# Single-residue changes in a minibinder against RusA

The target was the crossover junction endodeoxyribonuclease RusA from Piscirickettsiaceae.

Target sequence: MSREYRLTIGWPPTANTYYRRAGTVIYLSAKGRLFKKQVAQQLKALNLHGEGLKCRLSVTIGLYPPNRRAFDIDNRVKPVLDALQDGGLIVDDGQIDRLTVERFEKDPNKAGYCHVWLREAG

Starting minibinder sequence: GEREMKQGNAIVVLEKDEIEDVYFAFLIENGIVPAYELSKKEAEDFLERYEKSGNPVKELLEIVKEQ

Structure prediction before any mutation:
Amino acid sequence: MSREYRLTIGWPPTANTYYRRAGTVIYLSAKGRLFKKQVAQQLKALNLHGEGLKCRLSVTIGLYPPNRRAFDIDNRVKPVLDALQDGGLIVDDGQIDRLTVERFEKDPNKAGYCHVWLREAG
Amino acid sequence: GEREMKQGNAIVVLEKDEIEDVYFAFLIENGIVPAYELSKKEAEDFLERYEKSGNPVKELLEIVKEQ
Repeated sequence: MSREYRLTIGWPPTANTYYRRAGTVIYLSAKGRLFKKQVAQQLKALNLHGEGLKCRLSVTIGLYPPNRRAFDIDNRVKPVLDALQDGGLIVDDGQIDRLTVERFEKDPNKAGYCHVWLREAG
Repeated sequence: GEREMKQGNAIVVLEKDEIEDVYFAFLIENGIVPAYELSKKEAEDFLERYEKSGNPVKELLEIVKEQ
């Protein structure tokens, strides 16, 4: 039986807002740190923080934006995958054989959120 | 640092950011874990209200609503 996982996490920052620069040092922004910690807390609440999936994966990322403004669907992917890796669900995003990203309807609560569906590939 | 505050089945986690003068608050119940950025003043106000009422969930949500 193939394993699959579904979780809902917060609205991911863009790659451009994920980092800040202070002098010669590049580090995660406050928004980036909040997002990564939220994902870690979500994984812990689901008892998935120690899952450490090593198998090949098919991943679908569904984006439910906070408003109706246009945005690029591809520049929020890296923060999501980074957070899932650092939160302990997957070992390395190199495990992903198929990645699908899709925009859905606006979050009626205006915060935005992201749905992640992972399943064993093959 | 980090502080956990329990009320029934819910947990509020308050964590001071390591870099900026802000705090992160997480509301852990069943389902999605909402996360909030709080200013230092908001975090101090939250803790003061919590000390008086003993209800961290209520007080966190009141502070967030006032943002």

Nothing was measured in the laboratory: all structures and effects on binding are computational predictions.

## 1. E15D

The change E15D, in the binder's second strand, sent computed binding far below that of the starting design, which served as the first reference. E15 had rested against target K37 and formed a salt bridge with it, whereas the variant could not be placed reliably on the target. Aspartate keeps the charge but is one methylene shorter, which suggested that reach mattered here.

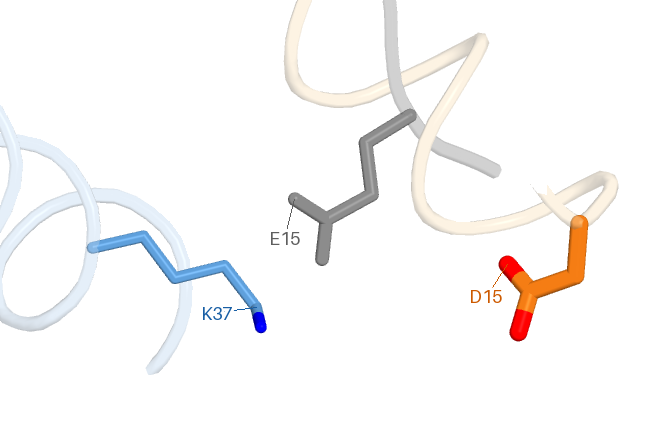
E15D overlaid on the reference pose, with the old side chain in gray, the new one in orange and target K37 in blue. Here and below, any dashes link polar atoms that lie close in one sampled model; some don't hold up in repeat predictions, and the text doesn't count them.

## 2. E20D

E20D, in a binder loop, was favored by the calculation. E20 had only grazed target R20, A30 and R33, while D20 formed salt bridges with R20 and R33. The shorter side chain probably held its carboxylate in a better position to meet the arginines. This variant became the reference.

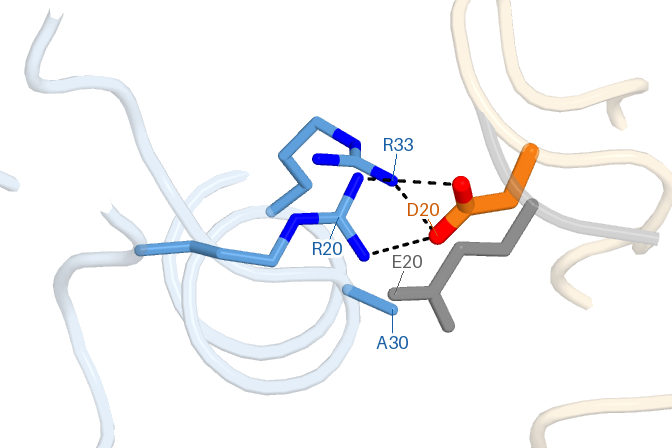
E20D with target R20, A30 and R33.

## 3. F26Y

Computed binding went down sharply with F26Y, in the binder's third strand. F26 had lain against target L34, K37, Q38 and Q41, of which Y26 retained only K37 and Q41. The added hydroxyl may have been hard to accommodate against this helix, shifting the ring away from L34 and Q38.

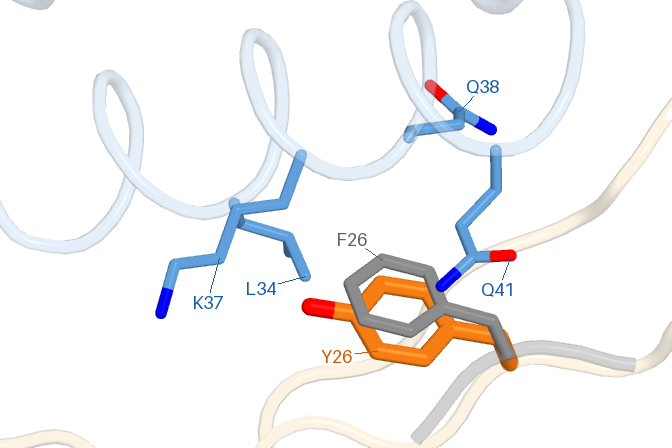
F26Y with target L34, K37, Q38 and Q41.

## 4. E37F

E37F, in the binder's fourth strand, was strongly disfavored by the calculation. The glutamate had made only glancing contact with target A30 and L34, and with phenylalanine no dependable binding mode emerged. Although those target residues are nonpolar, a large, rigid ring may not have fitted beside them.

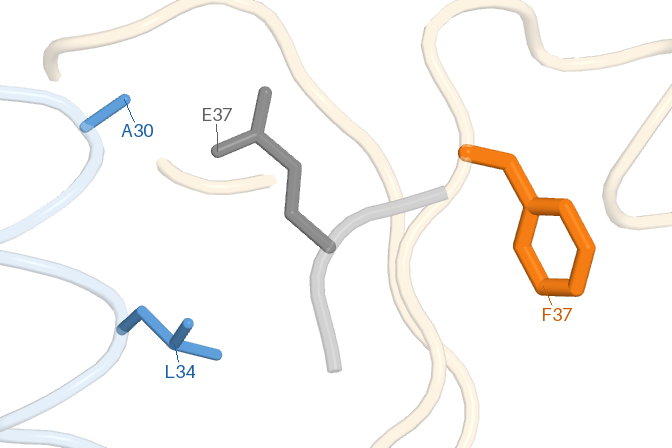
E37F overlaid on the reference pose, with target A30 and L34.

## 5. D17Q

The binder loop change D17Q produced a large drop in computed binding. D17 had formed a salt bridge with target R33, and the position of the variant on the target was uncertain. Glutamine can form hydrogen bonds but is neutral and longer, so it was probably a poor substitute for a short acid beside the arginine.

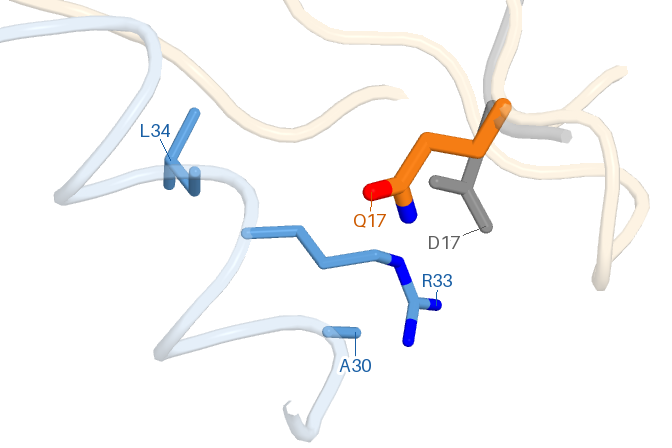
D17Q overlaid on the reference pose, with target A30, R33 and L34.

## 6. I19T

With I19T, in the same loop, computed binding went down. I19 had leaned on target Y27 and R33, whereas T19 kept only the contact with R33. The smaller, more polar threonine likely offered too little hydrophobic surface to replace the isoleucine.

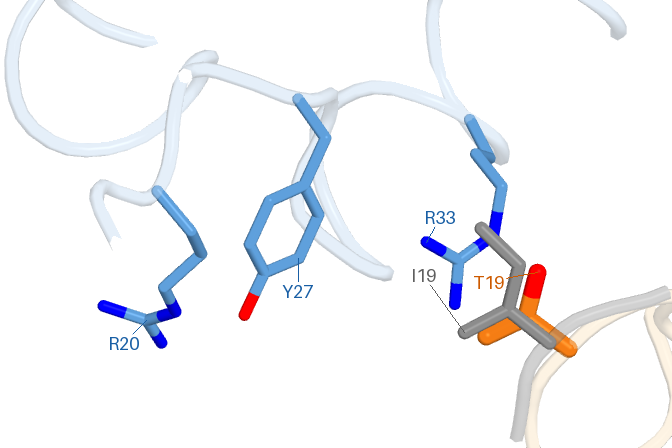
I19T with target R20, Y27 and R33.

## 7. E4F

E4F, in the binder's first strand, left computed binding essentially unchanged. Neither side chain made lasting contact with the target, which probably explained why so large a shift in size and charge was tolerated. The change was not carried forward.

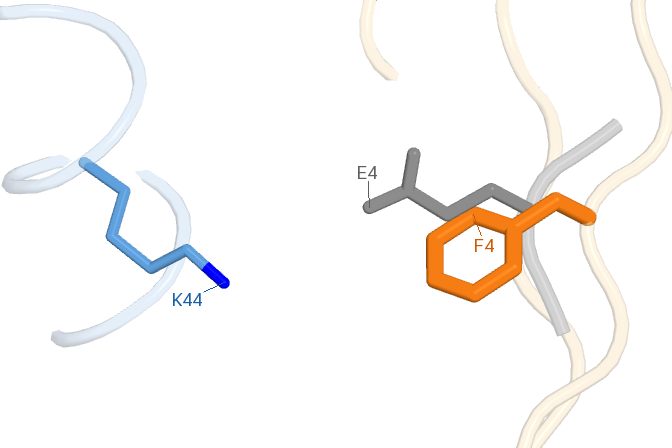
E4F with target K44.

## 8. D21P

The calculation heavily disfavored the binder loop change D21P. D21 had no persistent partner on the target, yet the variant lacked a well-defined bound position, so direct contacts did not explain the result. Proline restricts the backbone and removes an amide hydrogen, and it may have distorted the loop carrying binder D17, I19 and D20.

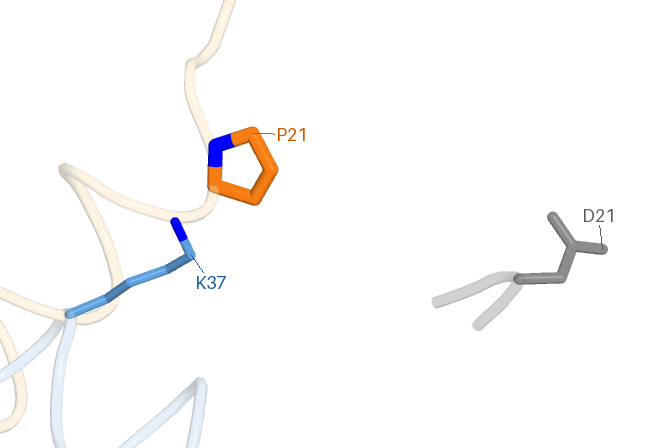
D21P overlaid on the reference pose, with target K37.

## 9. A35M

Computed binding fell steeply with A35M, in the binder's fourth strand. The alanine methyl group had nestled against target L34 and Q38, and the methionine variant gave no trustworthy complex. The strand probably ran too close to the target helix at this point to admit a long side chain.

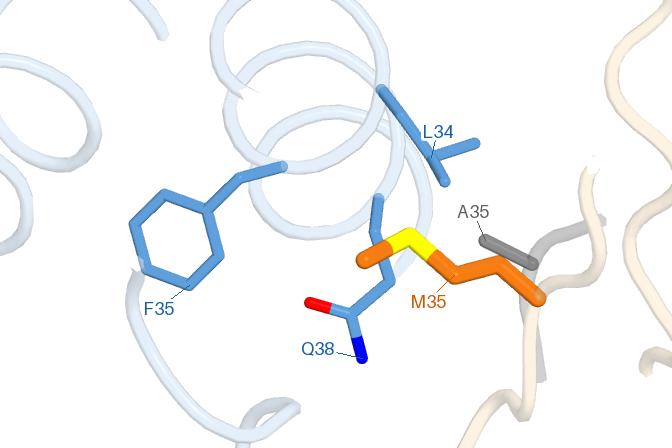
A35M with target L34, F35 and Q38.

## 10. F24I

F24I, in the binder's third strand, was disfavored by a wide margin in the calculation. F24 had covered target A30, R33, L34 and K37, while the variant could not be positioned with confidence. Isoleucine is hydrophobic but smaller and branched near the backbone, and it presumably could not reproduce the ring's broad contact with the helix.

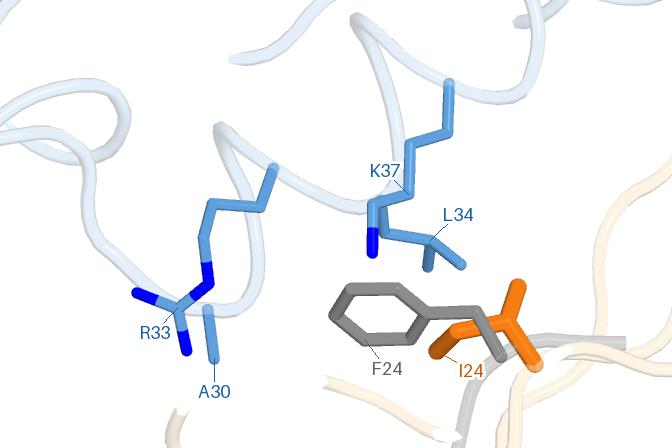
F24I with target A30, R33, L34 and K37.

## 11. E15D

E15D was made again, now in the reference carrying D20, and computed binding again went far down. E15 had still been paired with target K37 through packing and a salt bridge, and the variant's placement was once more unreliable. The altered loop evidently did not compensate for a shorter acid at binder position 15.

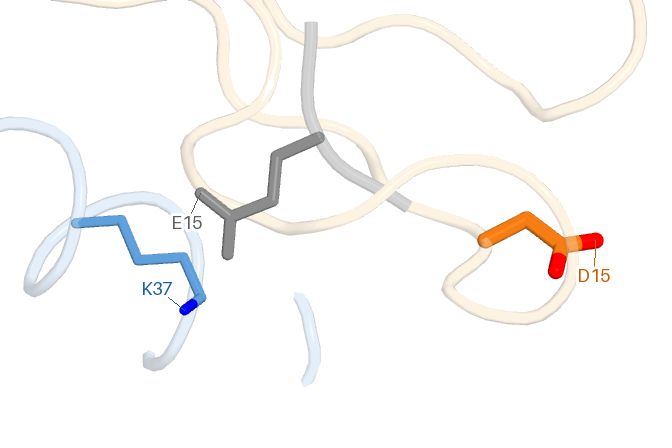
E15D overlaid on the reference pose, with target K37.

## 12. F24N

The third-strand change F24N lowered computed binding greatly. Where the binder's ring had spanned target A30, R33, L34 and K37, asparagine yielded no convincing arrangement of the complex. Together with F24I, this suggested that the size and shape of the ring mattered beyond any effect of polarity.

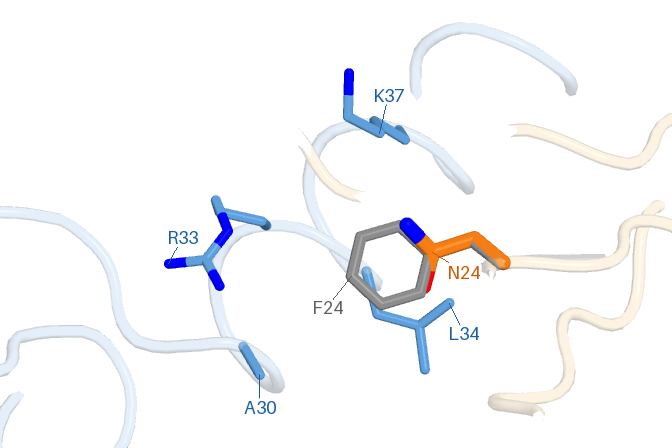
F24N overlaid on the reference pose, with target A30, R33, L34 and K37.

## 13. V13N

V13N, in the binder's second strand, was strongly disfavored by the calculation. V13 had merely brushed target Q41, a contact too light to explain why the variant had no clear binding mode. Valine suits β-strands much better than asparagine does, so the change may have unsettled the strand that presented binder E15.

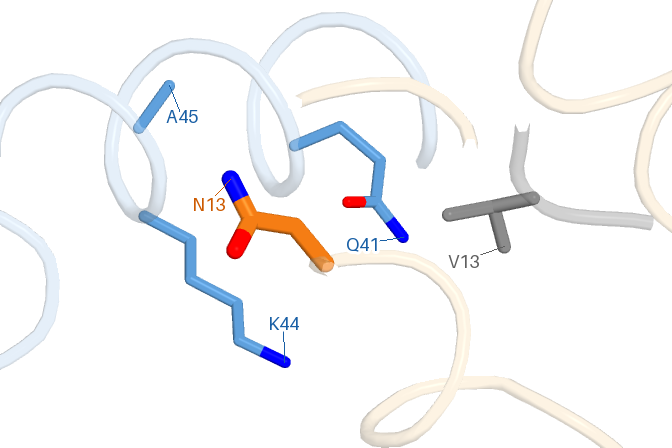
V13N overlaid on the reference pose, with target Q41, K44 and A45.

## 14. E15K

Computed binding went down sharply with the charge reversal E15K. The packing and salt bridge between binder E15 and target K37 disappeared, and K15 only skimmed target Q41. Repulsion between the lysines may have contributed. Taken with E15D, the result implied that this position needed both a negative charge and sufficient length.

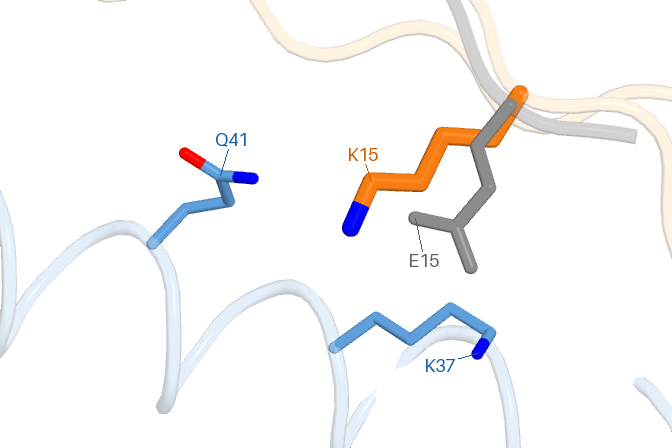
E15K with target K37 and Q41.

## 15. D20G

D20G, in the binder loop, caused a large fall in computed binding. D20 had formed salt bridges with target R20 and R33, and the glycine variant could not be located reliably on the target. Because the starting design had managed without these bridges, their loss may have been compounded by the flexibility that glycine brings to a loop.

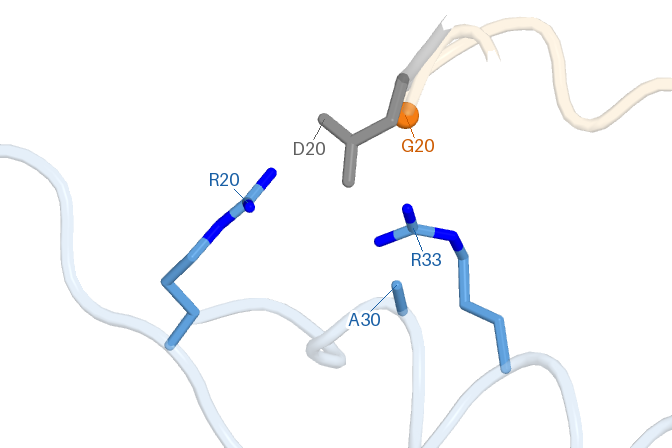
D20G overlaid on the reference pose, with target R20, A30 and R33.

## 16. E37M

Computed binding went up with E37M, in the binder's fourth strand. The glutamate had scarcely reached target A30 and L34, whereas M37 settled against A30, K31 and L34. Methionine is nonpolar and flexible, so it could probably adapt to a patch that suited neither a carboxylate nor the rigid ring of E37F. This variant, carrying E20D and E37M, became the reference.

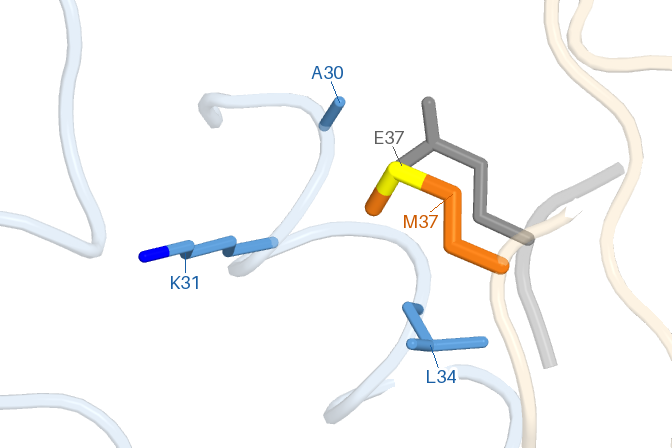
E37M with target A30, K31 and L34.

## 17. F24L

The calculation strongly disfavored F24L, in the binder's third strand. In the updated reference, F24 lay against target R33, L34 and K37, and with leucine the bound arrangement became uncertain. Leucine lacks the β-branch of isoleucine yet fared poorly too, strengthening the inference that this site called for a flat aromatic surface.

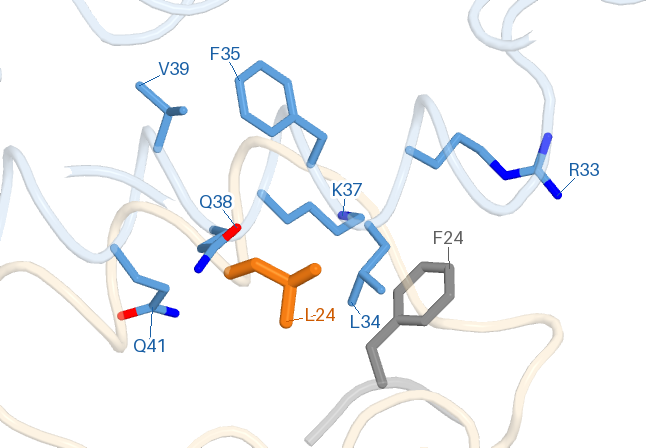
F24L overlaid on the reference pose, with target residues including R33, L34, K37 and Q38.

## 18. P34Q

P34Q, in the binder's fourth strand, was favored by the calculation. Proline and glutamine both made only marginal contact with target Q38, and binder I32 lost its packing against target T8, so the contacts did not account for the gain. Replacing proline restores a backbone amide hydrogen and may have allowed a more regular strand between binder V33 and A35. The variant became the reference.

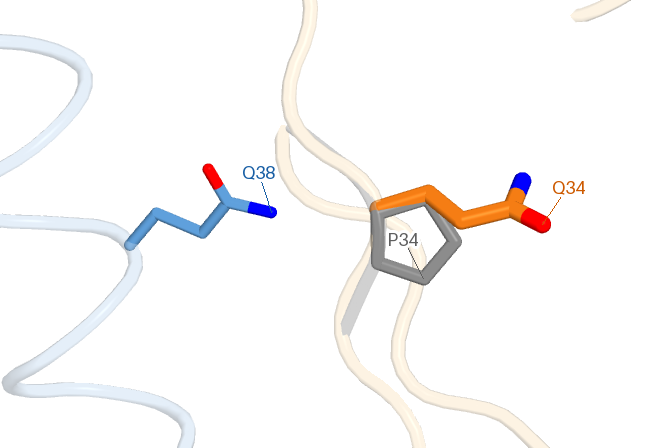
P34Q with target Q38.

## 19. I19D

The binder loop change I19D brought computed binding down. I19 had rested against target R33 in this reference, and D19 kept that contact while adding a salt bridge to the same arginine. As with I19T, the loss of hydrophobic bulk was a plausible cause. Another acid may also have added little, since binder D17 and D20 already paired with target R33.

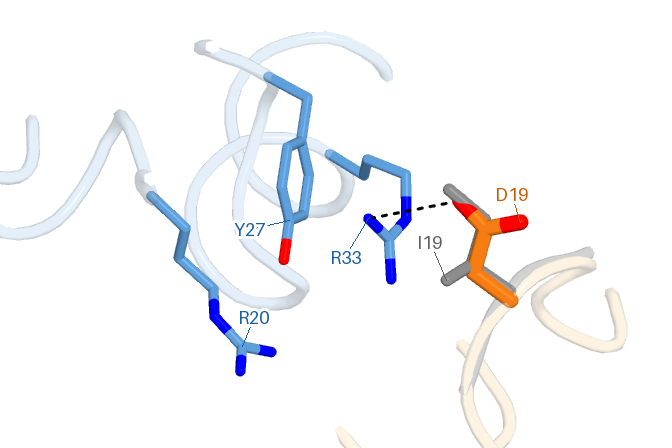
I19D with target R20, Y27 and R33.

## Final design and target preferences

The best design was variant 18, which combined E20D, P34Q and E37M. Its computed binding was far above that of the starting design, and its interface was predicted with confidence.

Final sequence: GEREMKQGNAIVVLEKDEIDDVYFAFLIENGIVQAYMLSKKEAEDFLERYEKSGNPVKELLEIVKEQ

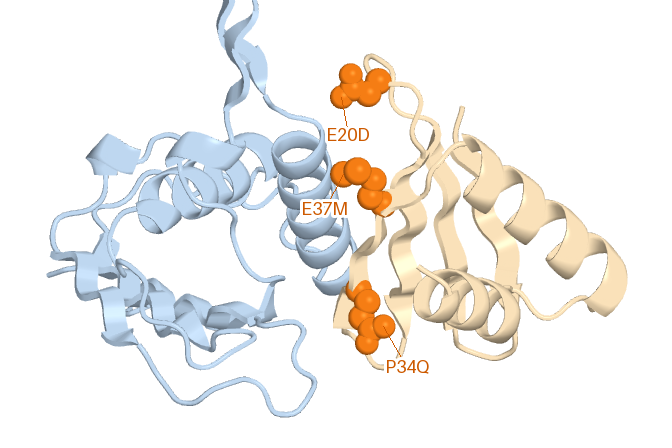
The final complex, with the target in pale blue, the binder in pale orange and the side chains changed by E20D, P34Q and E37M as orange spheres.

The predictions favored a binder that covered the target's helical surface from A30 to Q42 with closely fitting nonpolar side chains and met its basic residues with acids. Binder F24 and F26 lay over target L34 and K37, and phenylalanine was preferred to every replacement tried at either position. Target L34 was also met by a small alanine at binder position 35 and a flexible methionine at 37. The backbone of binder G31 formed a hydrogen bond with target Q42, and that of V33 with Q38 and Q42, although neither position was varied.

The preferred length of each acid depended on its site. The calculation favored glutamate at binder position 15, opposite target K37, and aspartate at 17 and 20, around target R33. Between those aspartates, it preferred the hydrophobic I19 even to an additional salt bridge. It also favored valine at binder position 13 and glutamine at 34, possibly through effects on the strands themselves.

The binder changes to avoid, according to the predictions, were shortening E15 or reversing its charge, removing the loop acids, making positions 13 or 19 polar, taking the ring from F24 and adding a hydroxyl to F26. A long side chain at 35, a rigid ring at 37, glycine at 20 and proline at 21 were likewise disfavored.